# Minibinder variants against a Micromonosporaceae AIG2-like protein

The target was the gamma-glutamylcyclotransferase AIG2-like domain-containing protein from Micromonosporaceae.

Target sequence: MRYLTRSFVLGALGRRKEVEQFVGPITLAGVRGIRWVSVWPWQDGYNVSVHDVQDLNDEHYRDLSVFPPLDPEDEDDTGYGRVIGHVHDPAEALELAERDTGASPDRWVNHGVAGEDYADFVLARRAQHQP

Starting binder sequence: HSYFLEMFEAVKEIEKKLASGAYGEKAEKIRPLLEKALAKFKEVAGVEFKEVKNVEEFKELLKKLSSDQKKRIFRIFRDLLADVRRVENQ

This is the structural model for those sequences.
Amino acid sequence: MRYLTRSFVLGALGRRKEVEQFVGPITLAGVRGIRWVSVWPWQDGYNVSVHDVQDLNDEHYRDLSVFPPLDPEDEDDTGYGRVIGHVHDPAEALELAERDTGASPDRWVNHGVAGEDYADFVLARRAQHQP
Amino acid sequence: HSYFLEMFEAVKEIEKKLASGAYGEKAEKIRPLLEKALAKFKEVAGVEFKEVKNVEEFKELLKKLSSDQKKRIFRIFRDLLADVRRVENQ
Repeated sequence: MRYLTRSFVLGALGRRKEVEQFVGPITLAGVRGIRWVSVWPWQDGYNVSVHDVQDLNDEHYRDLSVFPPLDPEDEDDTGYGRVIGHVHDPAEALELAERDTGASPDRWVNHGVAGEDYADFVLARRAQHQP
Repeated sequence: HSYFLEMFEAVKEIEKKLASGAYGEKAEKIRPLLEKALAKFKEVAGVEFKEVKNVEEFKELLKKLSSDQKKRIFRIFRDLLADVRRVENQ
């Protein structure tokens, strides 16, 4: 089962585990890419990171964290997206992500799983463009 | 503001707390976590974490590393800090 219930998302964050989500295509300054979002533990709370990355267009890439950034100047110095907020309450972190990034409440997955949605996206896009 | 430099300092603080005995009985759970993370750091960075003495030396190290190496070190620090925090809150 890919998508976590709200209770499971909160449970994962409470155990200090990252949750993530593939959001979809984006365009920055005329360059097309993809967005994925992560909520990850930091100090006594959680950071929300937005990852606007190059679309490698290959359904075999399942670890979105290795995708190069679309604009390296738009990222924090870690190369792990840009942090848009830090909050102590895990439910508030999810609400921040859902409000400000395009993340859907229904599509949170465990760390490392968002690449499955990316693969589905790539395959669906290719089916639309087949001669 | 630099999350990477804050993570570096937080990992150094874990080292200091272990050396000073500040974790008490929890040191038995935290030391293996730190040792495993620092071994991974050496594999990725090519240098011992203890030889990187301060934030300025860490900044210079980061300039020499590839984007992939930096992402791997970020994940190492993040996972260590999350695991240690979980132990601290028990």

All structures and effects on binding described here were predicted by computation, and none was measured.

## 1. Phe74Arg

Phe74Arg, in binder helix 4, lowered predicted affinity, and the starting design remained the incumbent. Neither sequence could be placed reliably on the target, so no contact explained the cost of exchanging an aromatic ring for a positive charge.

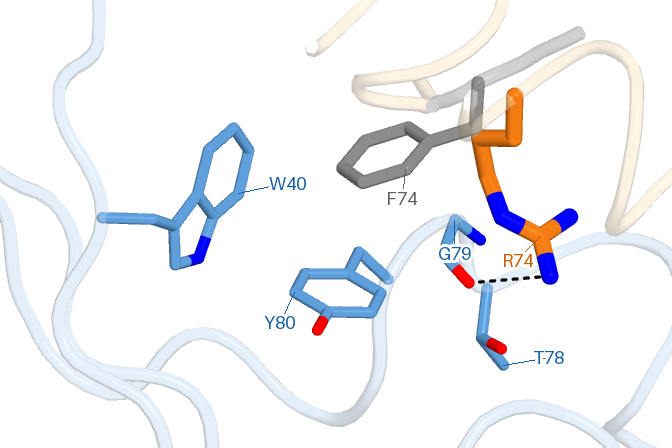
Phe74Arg, with the old side chain in gray, the new one in orange, and target Trp40, Thr78, Gly79 and Tyr80 in blue. The close-ups each come from a single predicted structure, whose polar contacts are dashed; only those that persist from model to model count as bonds in the text.

## 2. Phe4Gln

Phe4Gln, in helix 1, left predicted affinity about the same and was not kept. With either the hydrophobic ring or the polar amide, the binding mode was uncertain.

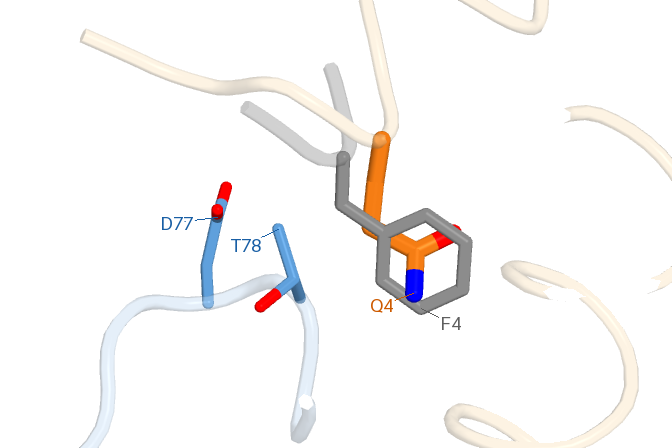
Phe4Gln beside target Asp77 and Thr78.

## 3. Tyr3Arg and Arg85Lys

The pairing of Tyr3Arg in helix 1 with Arg85Lys in helix 4 was disfavored by the calculation. One replaced an aromatic ring with a charged group, and the other shortened a basic side chain. There was still no dependable model of the complex, and their effects could not be separated.

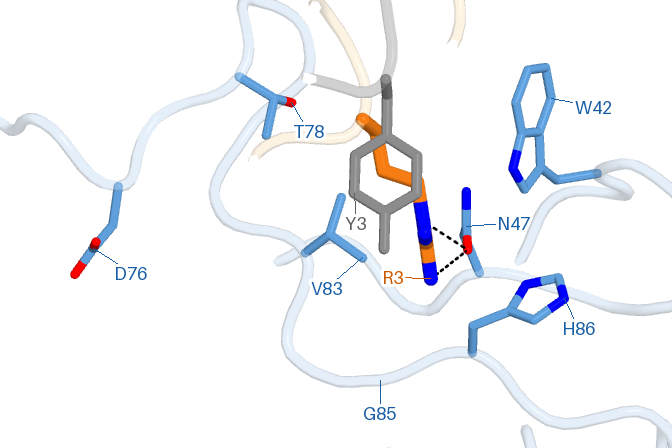
Tyr3Arg among target residues including Trp42, Asn47, Thr78 and Val83.

## 4. Ala82Tyr

Predicted affinity fell with Ala82Tyr, in helix 4. A methyl group became a bulky phenol, but the binder's placement remained too uncertain to show whether crowding was responsible.

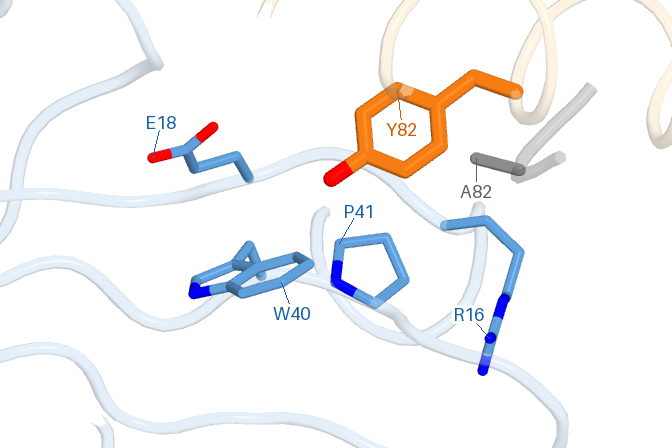
Ala82Tyr with target Arg16, Glu18, Trp40 and Pro41.

## 5. Ser2Asn and Tyr3Met

Ser2Asn, in the binder's N-terminal loop, and the adjacent Tyr3Met together reduced predicted affinity. The variant traded a hydroxyl for an amide and a ring for a flexible thioether, with no trustworthy contacts to explain the result.

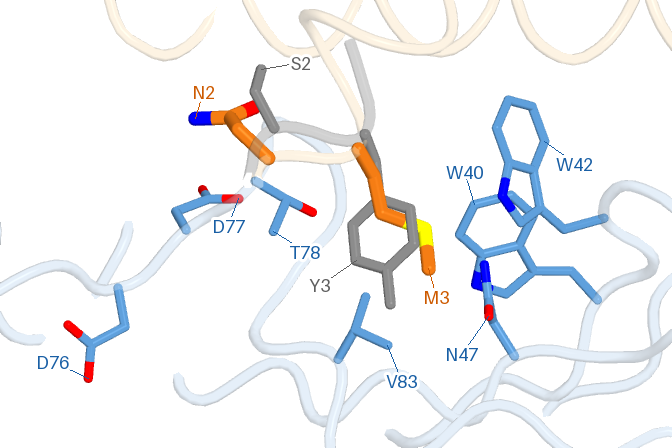
Ser2Asn and Tyr3Met near target residues including Trp40, Trp42, Asp77 and Thr78.

## 6. Arg78Val

With Arg78Val, in helix 4, predicted affinity rose sharply, and this variant became the incumbent. The binder now took a well-defined position, with its Val78 resting against target Trp40. A compact hydrophobic side chain suits an indole surface, and the long, charged arginine had probably been difficult to accommodate there.

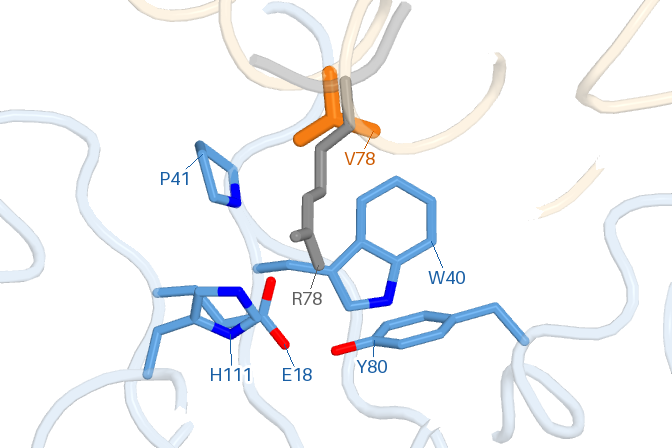
Arg78Val with target Glu18, Trp40, Pro41, Tyr80 and His111.

## 7. Ser2Asp and Arg85Lys

Ser2Asp combined with Arg85Lys was disfavored by the calculation. Binder Ser2 had hydrogen-bonded to target Asp77, whereas aspartate made no lasting contact, perhaps because the carboxylates repelled each other. Lys85 still touched target Gln43 but lacked the arginine's hydrogen bond to that residue's backbone and its salt bridge with target Asp44.

The backbone of binder Tyr3 and Phe4 also lost its hydrogen bonds to Asp77, while Tyr3 shifted from target Asp76 to Thr78 and binder Arg75 gained a hydrogen bond to target His111. Either mutation could have caused the decline.

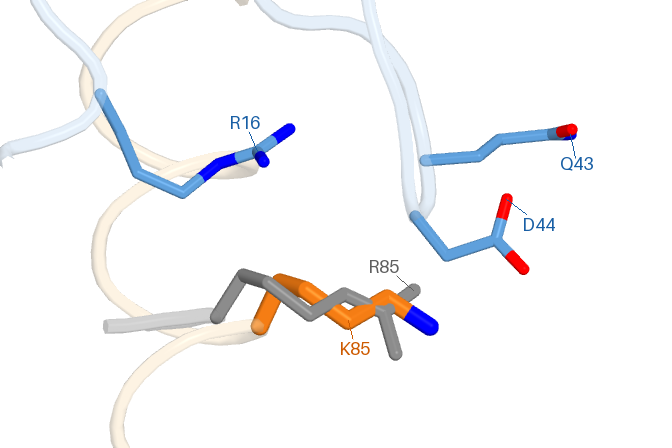
Arg85Lys beside target Arg16, Gln43 and Asp44.

## 8. Arg86Ala

Arg86Ala, late in helix 4, brought predicted affinity down. The arginine had only grazed target Arg15 and Arg16, and alanine kept no consistent contact. The backbone hydrogen bond from binder Phe4 to target Asp77 also disappeared. Alanine may have been too short to use this part of the surface.

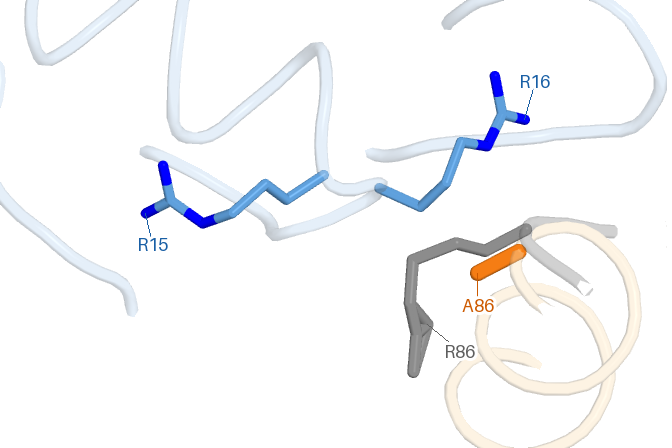
Arg86Ala next to target Arg15 and Arg16.

## 9. Phe4Leu

Phe4Leu was favored by the calculation and joined Val78 in the incumbent. Like phenylalanine, leucine lay against target Asp77 and Thr78 and hydrogen-bonded to Asp77 through its backbone. Elsewhere, binder Arg85 came into contact with target Arg16. The smaller side chain may have fitted more easily, although the unchanged local contacts did not explain the gain.

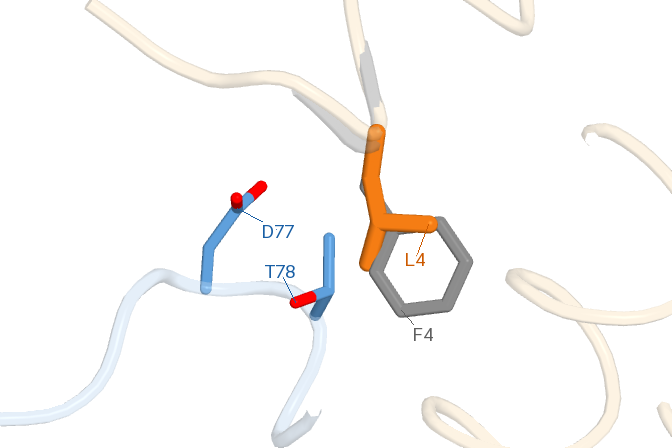
Phe4Leu beside target Asp77 and Thr78.

## 10. Ser2Asn

When Ser2Asn was made alone, predicted affinity fell steeply. Asparagine touched target Asp77 without reproducing the serine's hydrogen bond. A new contact between binder Tyr3 and target Thr78 did not compensate, suggesting that a hydrogen bond from position 2 helped secure the binder to this target loop.

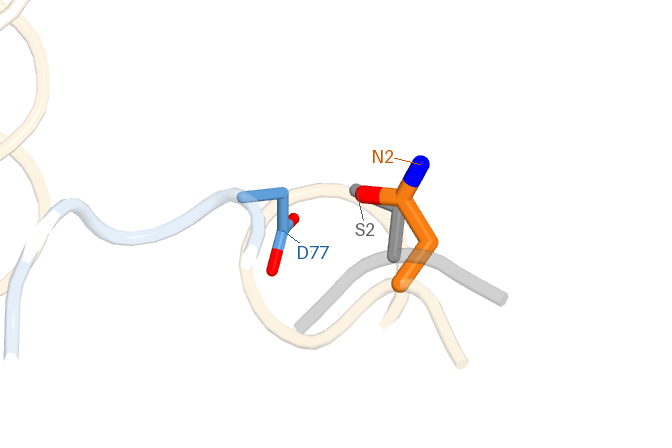
Ser2Asn next to target Asp77.

## 11. Ser2Thr

Ser2Thr was strongly disfavored by the calculation. Threonine retained a hydroxyl, yet it too leaned on target Asp77 without hydrogen-bonding, while binder Ala82 gained contact with target Arg16. The added methyl group may have turned the hydroxyl away from a suitable bonding geometry.

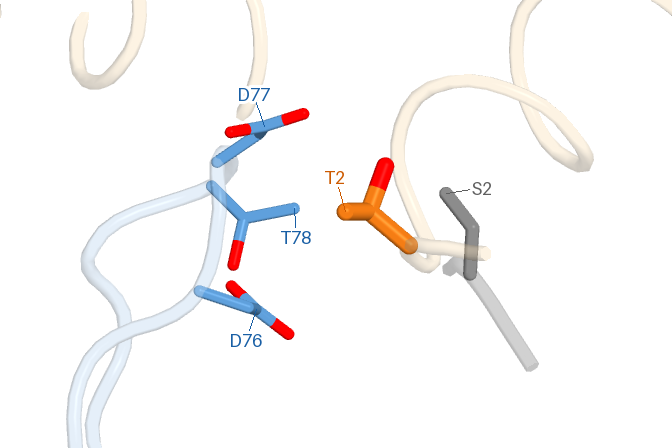
Ser2Thr with target Asp76, Asp77 and Thr78.

## 12. Arg85Tyr and Arg86Leu

Together, Arg85Tyr and Arg86Leu raised predicted affinity, and both were carried forward. Binder Arg85 had hydrogen-bonded to the backbone of target Gln43 but sat against the like charge of target Arg16. Binder Arg86 had bonded to the backbone of target Arg15 while lying near target Lys17. In their place, Tyr85 lay along target Arg16, Gln43 and Asp44, and Leu86 against target Arg15 and Arg16.

Neutral side chains plausibly relieved repulsion from this basic patch while covering its nonpolar portions, though neither mutation could be credited alone. In helix 1, binder Tyr3 gained contact with target Trp40 and Asn47, while Leu4 lost its packing and backbone hydrogen bond with target Asp77.

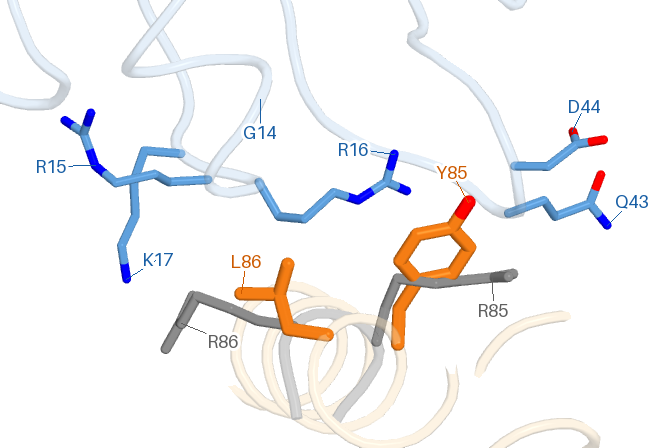
Arg85Tyr and Arg86Leu with target Gly14, Arg15, Arg16, Lys17, Gln43 and Asp44.

## 13. Asp83Trp

The helix 4 mutation Asp83Trp lowered predicted affinity. Both side chains merely brushed target Lys17, so the large ring added no real interface. Losing a negative charge near the basic patch may have mattered, but the contacts gave no clear reason.

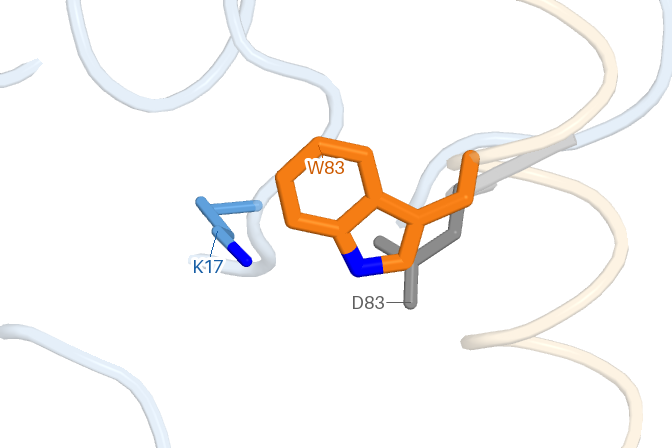
Asp83Trp near target Lys17.

## 14. Tyr85Asn

After Tyr85Asn, predicted affinity fell. Asparagine hydrogen-bonded to target Arg16 but gave up the ring's packing across target Arg16, Gln43 and Asp44. Binder Leu4 regained contact with target Asp77. Broad coverage at position 85 appeared to be worth more than the new polar bond.

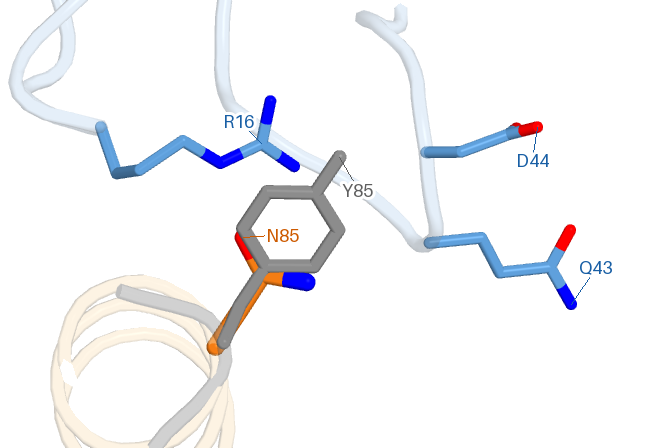
Tyr85Asn beside target Arg16, Gln43 and Asp44.

## 15. Ser2Arg and Met7Trp

The variant carrying Ser2Arg and Met7Trp was heavily disfavored by the calculation and no longer had a reliable binding mode. In the incumbent, Ser2 hydrogen-bonded to target Asp77, and Met7 in helix 1 nestled against target Trp40 and Trp42. Either larger replacement could have crowded the interface.

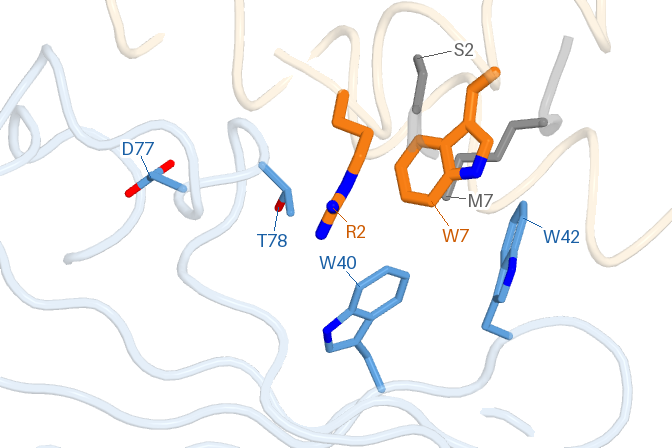
Ser2Arg and Met7Trp with target Trp40, Trp42, Asp77 and Thr78.

## 16. Ala82Glu

Ala82Glu produced a large fall in predicted affinity. Alanine had rested against target Arg16, and glutamate formed a salt bridge with it and touched target Pro41. Binder Leu4 recovered its packing and backbone bond with target Asp77, and binder Leu81 reached target Trp42.

However, binder Tyr3 lost contact with target Trp40 and Asn47, as did binder Leu86 with target Arg15. The longer side chain may have shifted the binder, a reading consistent with the earlier result for tyrosine here.

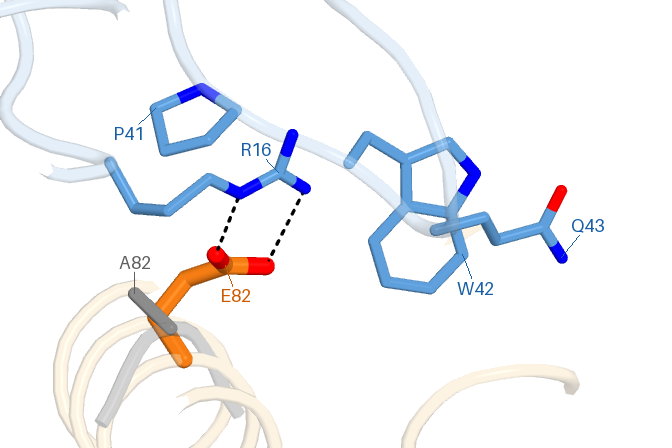
Ala82Glu with target Arg16, Pro41, Trp42 and Gln43.

## 17. His1Lys

His1Lys made no appreciable difference to predicted affinity, and the incumbent stayed. Histidine had only skimmed target Asp77, and lysine found no stable partner, suggesting that this terminal side chain contributed little.

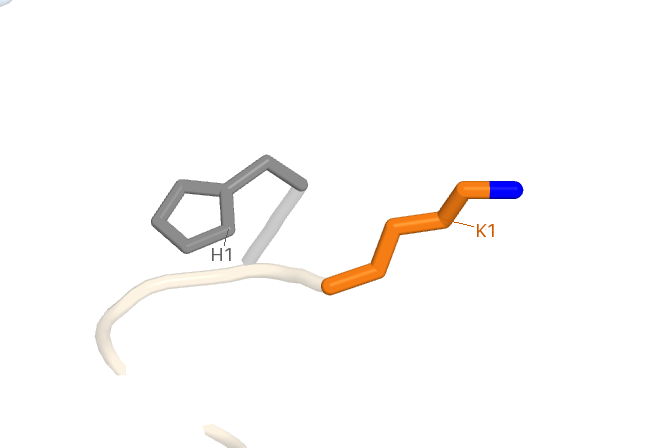
His1Lys, with no target residue close enough to be drawn.

## 18. Ser2Asn

Made on the incumbent containing Tyr85 and Leu86, Ser2Asn was favored by the calculation and kept. Asparagine replaced the serine's hydrogen bond to target Asp77 with one to target Thr78. Binder Tyr3 went from simply touching target Asn47 to hydrogen-bonding with it, and also reached target Gly79.

In variant 10, the same mutation had left position 2 without a hydrogen bond to the target. The intervening helix 4 mutations may have reseated the binder enough for the amide to find a partner.

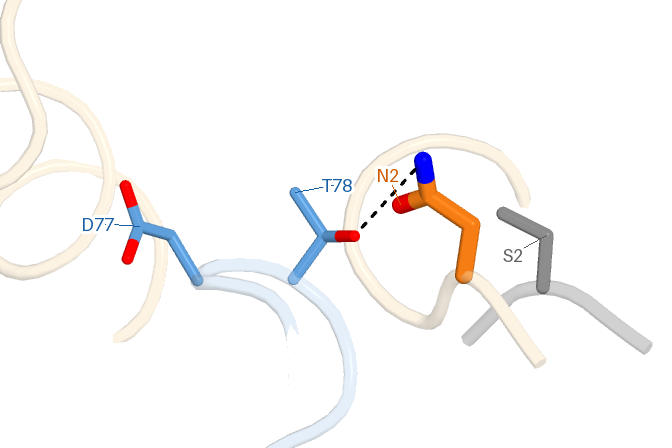
Ser2Asn beside target Asp77 and Thr78.

## What the predictions favored

Variant 18 ranked best overall, with predicted affinity far above that of the start. It carried Ser2Asn, Phe4Leu, Arg78Val, Arg85Tyr and Arg86Leu.

Final binder sequence: HNYLLEMFEAVKEIEKKLASGAYGEKAEKIRPLLEKALAKFKEVAGVEFKEVKNVEEFKELLKKLSSDQKKRIFRIFVDLLADVYLVENQ

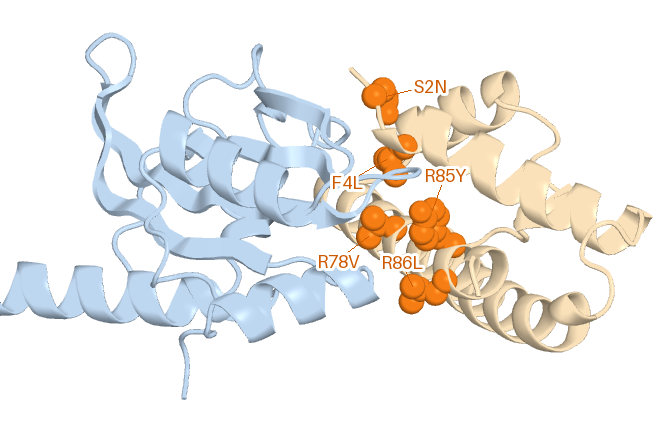
The final complex, with the target in pale blue, the binder in pale orange and side chains that differ from the start as orange spheres.

The predictions favored hydrophobic cover for target Trp40 and Trp42, supplied by binder Tyr3, Met7, Phe74 and a compact valine at position 78. Polar contacts surrounded this core. Binder Arg75 formed a salt bridge with target Glu18 and a hydrogen bond to Tyr80, while binder Ser67 and Lys71 bonded to target Asp77 and the Ser65 backbone, respectively, although these polar positions were never varied.

At the target's Asp77 and Thr78 loop, the calculation preferred leucine at binder position 4 and a side chain able to hydrogen-bond at position 2, either serine or asparagine depending on the rest of the binder. Opposite target Arg15, Arg16 and Lys17, it preferred a small alanine at 82, aspartate over tryptophan at 83, and the large, neutral pair Tyr85 and Leu86.

The predictions argued against arginine at binder positions 74 and 78, larger residues at 82, short ones at 85 and 86, and mutations that left position 2 without a hydrogen bond. A new salt bridge or hydrogen bond did not raise predicted affinity when it came at the expense of broader packing.